Designing a nanobody against YbeY

The target is the bacterial endoribonuclease YbeY: MPLLINDSNIKIKSINKTLLKKTLIKTMEYLNIENRHIDITFINDSQMKMLNRKYAKKNISTDVLSFSVEGYDKELLGNIFISLNYAKKNTFNNSNSLVKEVKILCIHGILHLLGYDHSNKKSEKVMFDLQEKLYEKFR

The starting nanobody, numbered sequentially rather than by an antibody scheme, is: QVQLVESGGGLVQAGDSLRLSCAASGRTSIIRYMGWFRQAPGKERERVASIRWRLGDADYADSVKGRFTISRDNAKRTLYLQMNTLKPEDTAVYYCAARVFGGVTYWGQGTQVTVSS

Predicted complex (target, then binder):
Amino acid sequence: MPLLINDSNIKIKSINKTLLKKTLIKTMEYLNIENRHIDITFINDSQMKMLNRKYAKKNISTDVLSFSVEGYDKELLGNIFISLNYAKKNTFNNSNSLVKEVKILCIHGILHLLGYDHSNKKSEKVMFDLQEKLYEKFR
Amino acid sequence: QVQLVESGGGLVQAGDSLRLSCAASGRTSIIRYMGWFRQAPGKERERVASIRWRLGDADYADSVKGRFTISRDNAKRTLYLQMNTLKPEDTAVYYCAARVFGGVTYWGQGTQVTVSS
């Protein structure tokens, strides 16, 4: 399975999980990584805090964490953890925007697994332009 | 690493208009959403309007729909709130907010808007 969406810990009731998975697989196809494996897990604030403690903080944000597997396995790209509460806060608690925000965070996490970053103006422009292009293309 | 400075508040009469500005400085390229919030004495801070910074989608609280317009000028890194047909219940301190990648929210110092009857 190229993509697993795990909401067993935090249910994403307002989001069509099947449609989200389909959209993200198309995104992976566009990025030429459809043969790679990615796990996406929705977590709460307590779980995010625990992950921040346990795993190095170099690539950690409070709304999405992306962990590349130290990769001996050419198929495994990594793990993405998304805080649903931080996604809601990002939209200033506008529930009509939550689906859009979750999709953007997923794409953001995928691009980080591919080595994109936003450490300077040039890398920011490259990453954010691609992120918005992918979002709009596969809405 | 984002700084926000509001301006344009003041004392006006009911029915008047005001335009609030919020100048953003620092690392503004990481801003995802911006918004205006307000807090009247003895009340909780409430969202007035918000905008997705790069794409411009706007959203409004019901109490201001049709009267207030949020907008932005990305080149000047400035957020605006045009407030028309002001009412005494719009009296509050108005705050600019920026939500960035990483889940941090930056706030301005606030600007007072007072609407007399």
């Amino acid at each position: 399975m190229p993509l697993l969406i795990n909401d067993s810990n935090i249910k994403i009731k307002s989001i069509n999980k099947t449609l989200l998975k389909k959209t993200l697989i198309k995104t992976m196809e566009y990025l030429n990584i459809e043969n790679r494996h990615i796990d996406i897990t929705f977590i709460n604030d307590s779980q995010m805090k625990m992950l921040n403690r346990k795993y190095a903080k170099k690539n950690i944000s409070t709304d999405v964490l992306s962990f590349s597997v130290e990769g001996y396995d050419k198929e495994l790209l990594g793990n993405i953890f998304i805080s649903l509460n931080y996604a809601k806060k990002n939209t200033f608690n506008n529930s009509n925007s939550l689906v859009k925000e979750v999709k953007i965070l997923c794409i953001h996490g995928i691009l980080h697994l591919l080595g994109y970053d936003h450490s300077n103006k040039k890398s920011e422009k490259v990453m954010f332009d691609l992120q918005e292009k992918l979002y709009e293309k596969f809405r | 690493q984002v700084q926000l400075v509001e301006s344009g508040g003041g004392l006006v009469q009911a029915g008047d208009s005001l335009r609030l500005s919020c100048a953003a400085s620092g690392r503004t390229s990481i801003i995802r959403y911006m918004g205006w919030f307000r807090q009247a004495p003895g009340k909780e801070r409430e969202r007035v309007a918000s905008i997705r910074w790069r794409l411009g989608d706007a959203d409004y609280a019901d109490s201001v729909k049709g009267r207030f317009t949020i907008s932005r000028d990305n080149a000047k890194r400035t957020l605006y709130l045009q407030m028309n047909t002001l009412k005494p219940e719009d009296t509050a301190v108005y705050y600019c907010a920026a939500r960035v990648f990483g889940g941090v929210t930056y706030w301005g110092q606030g600007t007072q808007v007072t609407v007399s009857s």

No experiments stand behind these structures or binding outcomes; all are predictions.

Would the binder bind better or worse after R27K? Neither; predicted binding is similar. Arg27 in CDR1 forms a salt bridge with target Glu124 and a hydrogen bond to the backbone of target His118. Lysine keeps the charge but holds neither contact, which suggests that they contribute little. The starting design remains the incumbent, the design to beat.

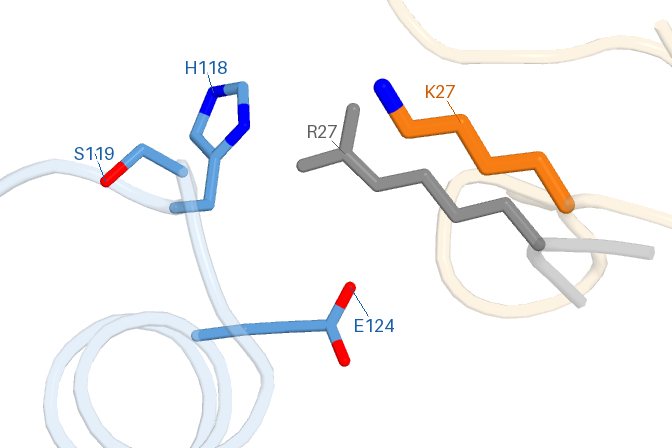
R27K beside target His118 and Glu124, with the old side chain gray, the new one orange and target residues blue. Each close-up shows one of several predicted models, with close polar atoms joined by dashes; the text goes by what most predictions agree on, which may be fewer bonds.

How would binding shift if the binder took on R27I+G102F? It would likely weaken, so the incumbent stays. Isoleucine cannot form Arg27's salt bridge, and phenylalanine adds a ring where CDR3's Gly102 hydrogen-bonds through its backbone to target Thr62. Crowding is plausible, but the mutant cannot be placed reliably on the target.

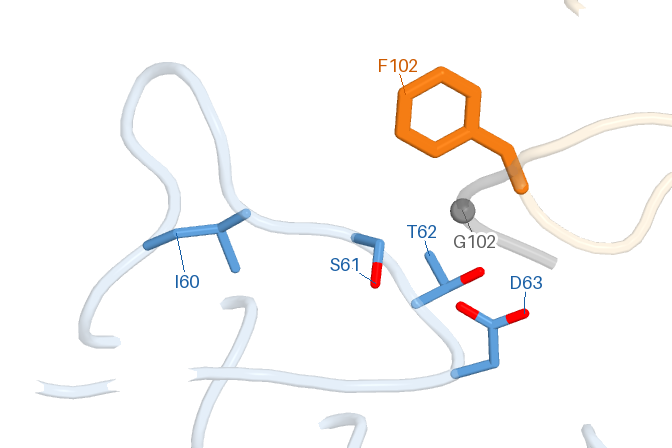
G102F near target Ser61, Thr62 and Asp63.

Is A98V+F101Q favourable or unfavourable for binding? Neither; the prediction looks neutral, and the pair is set aside. Binder Phe101 rests against target His108 and Phe128, whereas glutamine meets target His118 instead. Binder Val98 only grazes target Phe92, and binder Arg27 loses its hydrogen bond. These contacts do not explain why losing the ring costs so little.

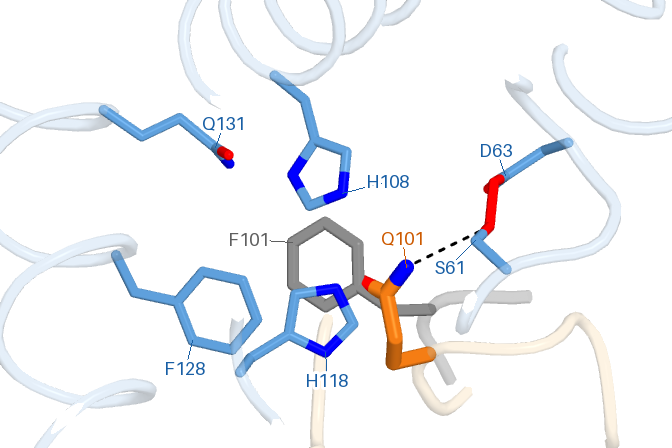
F101Q among target His108, His118 and Phe128.

Would the binder bind better or worse after D59N? About the same, by prediction, so Asp59 stays in CDR2. Aspartate and asparagine both lie against target Asn94 and hydrogen-bond to it, suggesting that this neutral partner does not need a charge opposite it.

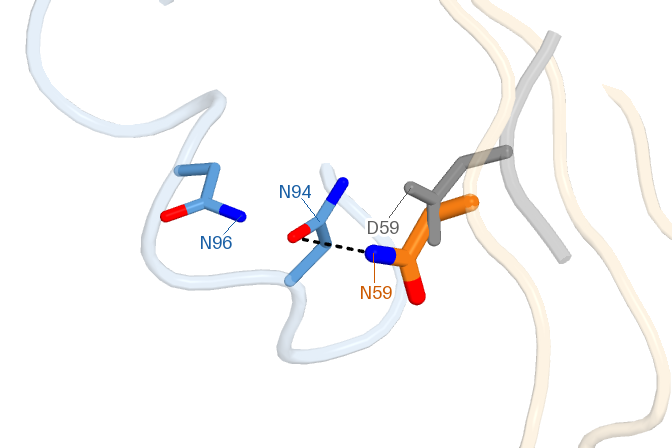
D59N beside target Asn94 and Asn96.

How would binding shift with Y33F+S50T? It would probably not shift, and the incumbent stands. Without the hydroxyl, binder Phe33 loses a hydrogen bond to target Glu101 but touches that residue along with target Asn90, Thr91 and Phe92. Binder Thr50, like serine, contacts Phe92. A new salt bridge from binder Arg52 to Glu101 may offset the lost bond.

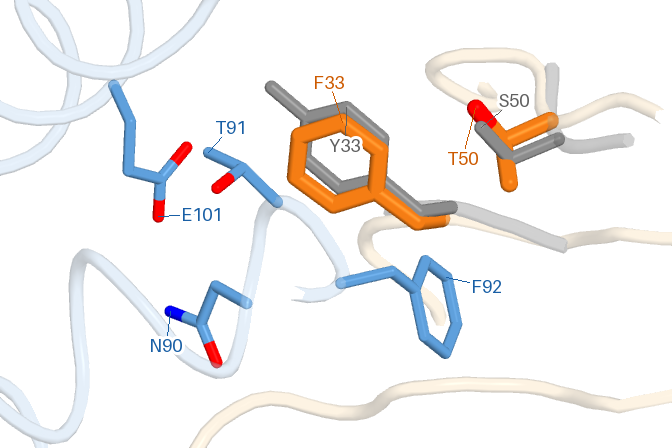
Y33F+S50T with target Asn90, Thr91, Phe92 and Glu101.

Is R52K+G103Q favourable or unfavourable? Unfavourable in the prediction, so neither substitution is kept. Lysine preserves the positive charge that binder Arg52 holds near target Lys100. Glutamine adds bulk where binder Gly103 skims target Thr62, Asp63, Tyr86 and Asn90. Space may be short there, but no dependable model of the complex shows the cause.

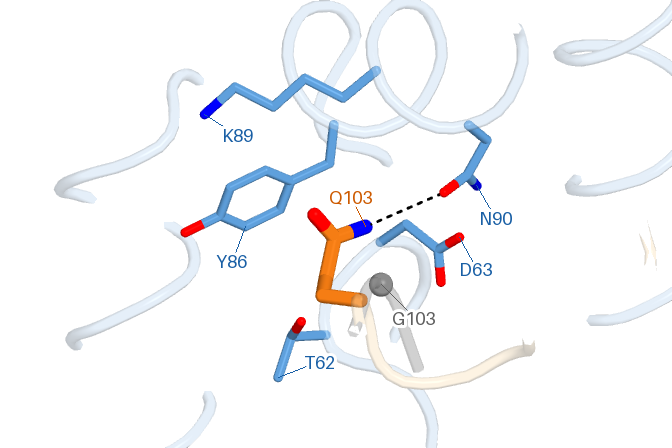
G103Q near target Thr62, Asp63, Tyr86 and Asn90.

Would the binder bind better or worse after D57G+G102L? Worse, the prediction suggests, and the incumbent holds. Removing binder Asp57 sacrifices a salt bridge with target Lys100, while leucine may crowd the loop beside target Thr62. The mutant's placement is uncertain, and either substitution could be responsible.

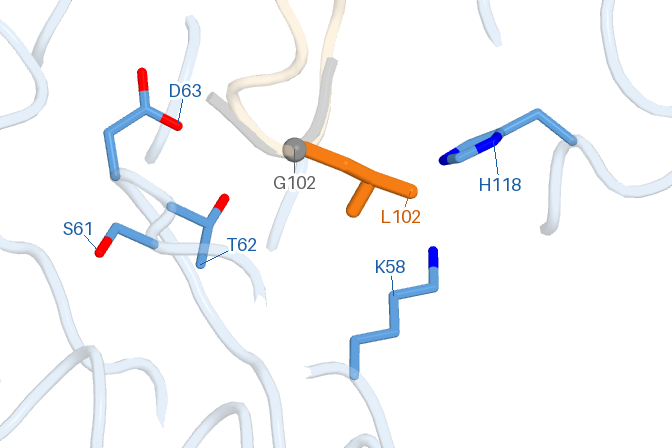
G102L near target Ser61, Thr62, Asp63 and His118.

How would binding shift if the binder took on S29M+Y33F? It is predicted to strengthen, and this mutant becomes the incumbent. Binder Met29 gives up serine's hydrogen bond to target Glu124 and finds no lasting partner, but neighbouring Ile30 now settles against target His118 and Glu124. Binder Phe33 again touches target Glu101, which again pairs with binder Arg52. Since Y33F was neutral alongside S50T, repacking of CDR1 around the methionine may make the difference, though S29M is not tested alone.

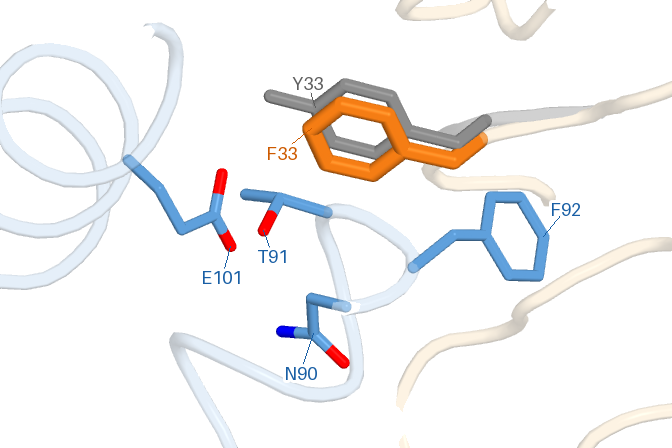
Y33F against target Asn90, Thr91, Phe92 and Glu101.

Is F33L favourable or unfavourable? Neither; it is predicted to be neutral, and Phe33 stays. Leucine keeps contact with target Thr91 and Phe92 but not Asn90 or Glu101, while binder Arg32 picks up Asn90. A smaller hydrophobic side chain apparently suffices.

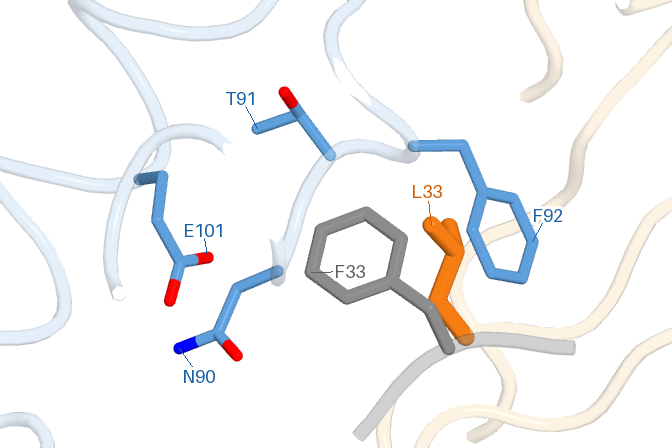
F33L beside target Asn90, Thr91, Phe92 and Glu101.

Would the binder bind better or worse after R32Q+G103R? Far worse, by prediction, so the pair is dropped. Neutral glutamine cannot reproduce binder Arg32's salt bridges with target Asp63 and Glu101, and a long arginine replaces the glycine beside target Thr62. Lost charge pairing and crowding could both matter, but no trustworthy bound arrangement emerges.

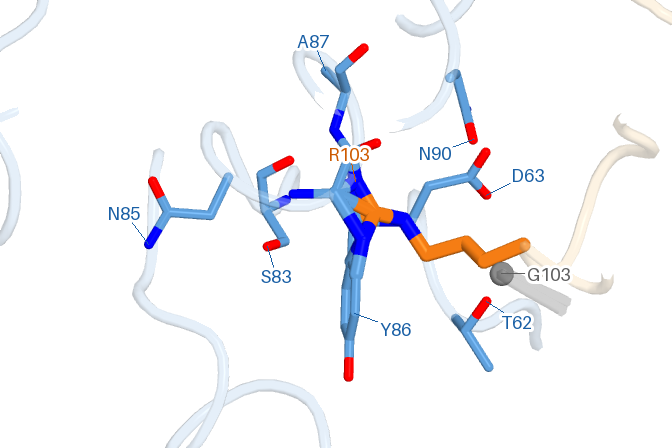
G103R near target Thr62, Asp63, Tyr86 and Asn90.

How would binding shift with I30K+A97Y? It would likely weaken, leaving the incumbent in place. Binder Lys30 retains target Phe128 but loses isoleucine's contacts with target His118 and Glu124. The nanobody shifts, and its positions 33, 37 and 97 all lose touch with target Phe92. Tyrosine may be too large to sit beside that ring as alanine does, though its effect is not isolated.

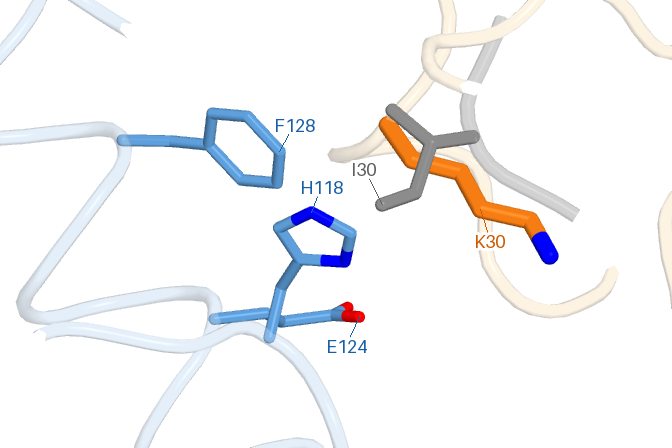
I30K with target His118, Glu124 and Phe128.

Is R32V+F33Q favourable or unfavourable? Strongly unfavourable in the prediction, and it is discarded. Valine removes the charge that pairs with target Asp63 and Glu101, while glutamine replaces the hydrophobic ring against target Thr91 and Phe92 with a polar group. Either could hurt, and the modelled complex is too uncertain to reveal new contacts.

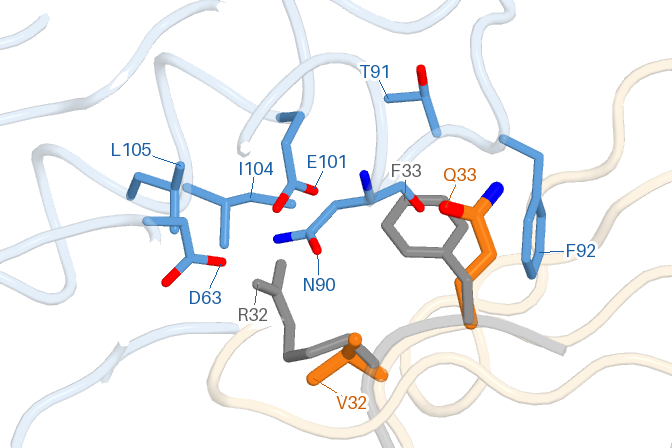
R32V+F33Q near target Asp63, Thr91, Phe92 and Glu101.

Would the binder bind better or worse after R99T? Better, by prediction, making this mutant the incumbent. Arg99 in CDR3 lies along target Lys89, Asn90 and Phe92 and hydrogen-bonds to Asn90. Threonine keeps the latter two neighbours and bonds to Asn90's backbone. A short, neutral side chain may suit a spot so near a lysine. In CDR1, Met29, Arg32 and Phe33 gain contacts while Ile30 loses its own.

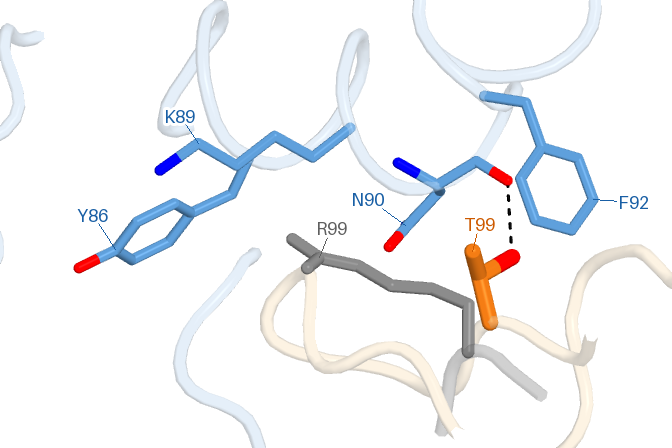
R99T beside target Lys89, Asn90 and Phe92.

How would binding shift if the binder took on R52Q? It is expected to strengthen, and the substitution is carried forward. Binder Arg52 forms a salt bridge with target Glu101, bonds to the backbone of target Ser97 and presses against target Lys100 and Ile104. Glutamine merely brushes the last two. Removing a positive charge beside Lys100 may outweigh those losses, and binder Arg32 now reaches Ile104 while binder Ile30 regains target Phe128.

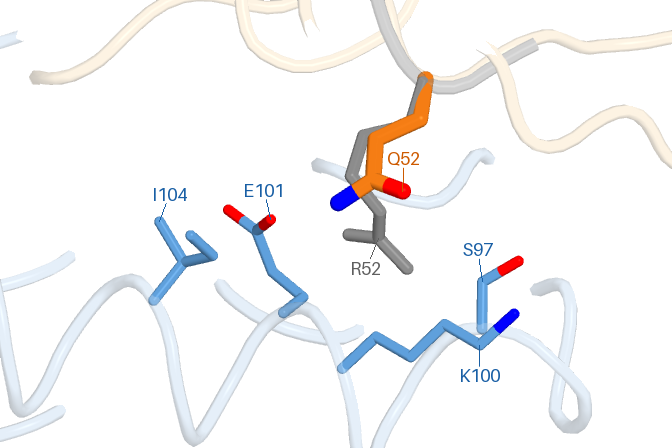
R52Q among target Ser97, Lys100, Glu101 and Ile104.

Is R54K+G102N favourable or unfavourable? Unfavourable, as computed, so the incumbent stays. Binder Lys54 still touches target Glu132 but lacks arginine's salt bridges to it and to target Asp129. Binder Asn102 preserves the backbone hydrogen bonds to target Thr62 and Asp63. Arginine's broad charged group may span the two acids better, although the asparagine could also carry a cost.

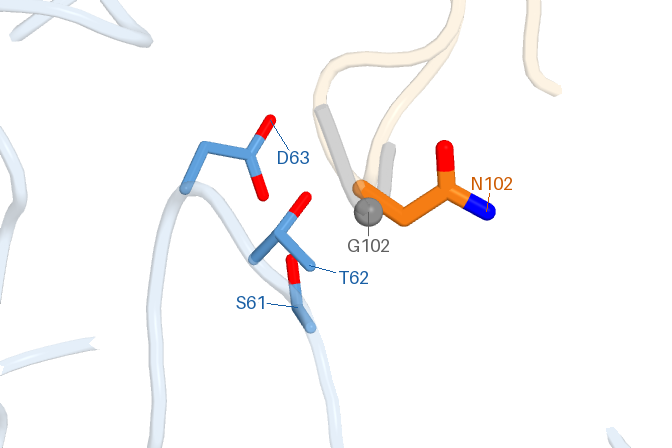
G102N beside target Ser61, Thr62 and Asp63.

Would the binder bind better or worse after I30W+L55I? Better, in the prediction, and both substitutions join the incumbent. Where binder Ile30 touches only target Phe128, tryptophan also covers target His118 and hydrogen-bonds to target Glu124, while binder Arg27 releases His118. Binder Ile55 keeps leucine's contacts with target Glu132, Tyr135 and Glu136. The larger ring and its NH group offer a plausible explanation, but the two substitutions are not separated.

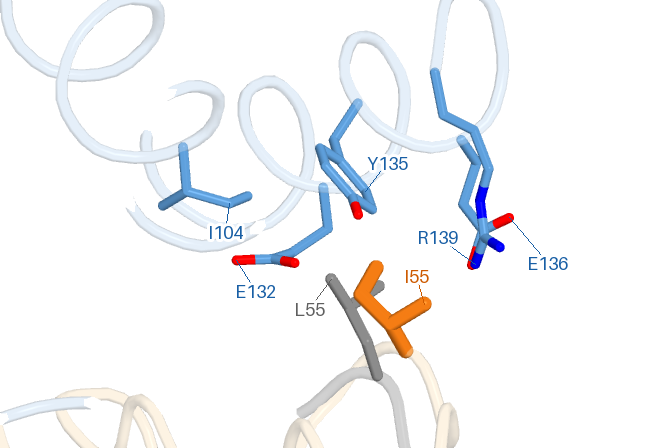
L55I against target Glu132, Tyr135 and Glu136.

How would binding shift with F33S? It would likely weaken greatly, so Phe33 stays. The ring spans target Asn90, Thr91, Phe92, Ser97 and Glu101, whereas serine only touches Phe92 and bonds to Asn90's backbone. Binder Ser50 also loses Phe92. A hydrogen bond seems a poor replacement for so much packing.

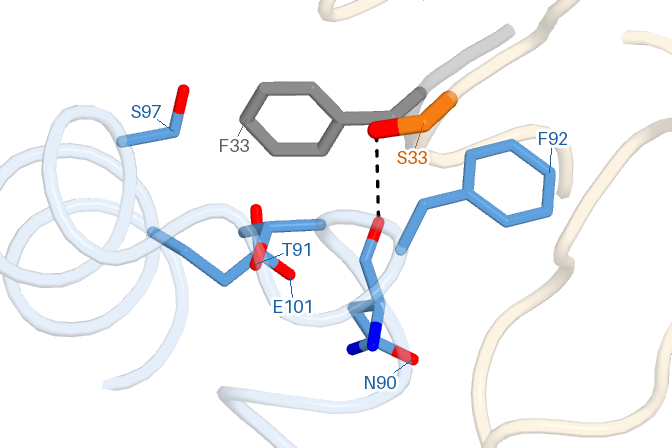
F33S among target Asn90, Thr91, Phe92, Ser97 and Glu101.

The best design overall carries S29M+I30W+Y33F+R52Q+L55I+R99T and is predicted to bind far better than the start, with a confidently modelled interface: QVQLVESGGGLVQAGDSLRLSCAASGRTMWIRFMGWFRQAPGKERERVASIQWRIGDADYADSVKGRFTISRDNAKRTLYLQMNTLKPEDTAVYYCAATVFGGVTYWGQGTQVTVSS

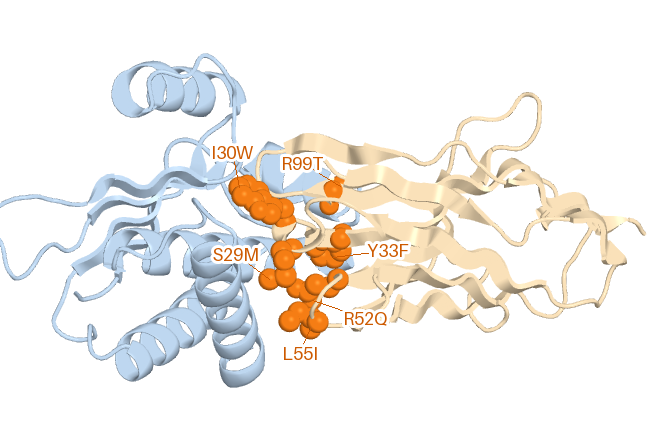
The final complex, with the target pale blue, the binder pale orange and side chains that differ from the start as orange spheres.

The predictions favour a binder that surrounds target Phe92 with Phe33, Phe37, Ser50, Ala97 and Thr99. Binder position 33 does best with a sizeable, largely hydrophobic side chain, and position 99 prefers threonine to arginine. Near target Phe128, the best design presents Met29, Trp30 and Phe101, though the last appears replaceable, and its Ile55 lies against target Tyr135.

The favoured charges complement the target's: binder Arg32 faces target Glu101 and Glu132, binder Arg54 faces target Asp129, and binder Asp57 faces target Lys100 and Arg139. Binder position 52 fares better with neutral glutamine than with arginine, while positions 27 and 59 tolerate conservative changes. The predictions argue most directly against serine at 33. From paired substitutions only, they also discourage replacing Arg32, Arg54 or Asp57, putting a bulky residue at 97, or adding side chains at Gly102 and Gly103.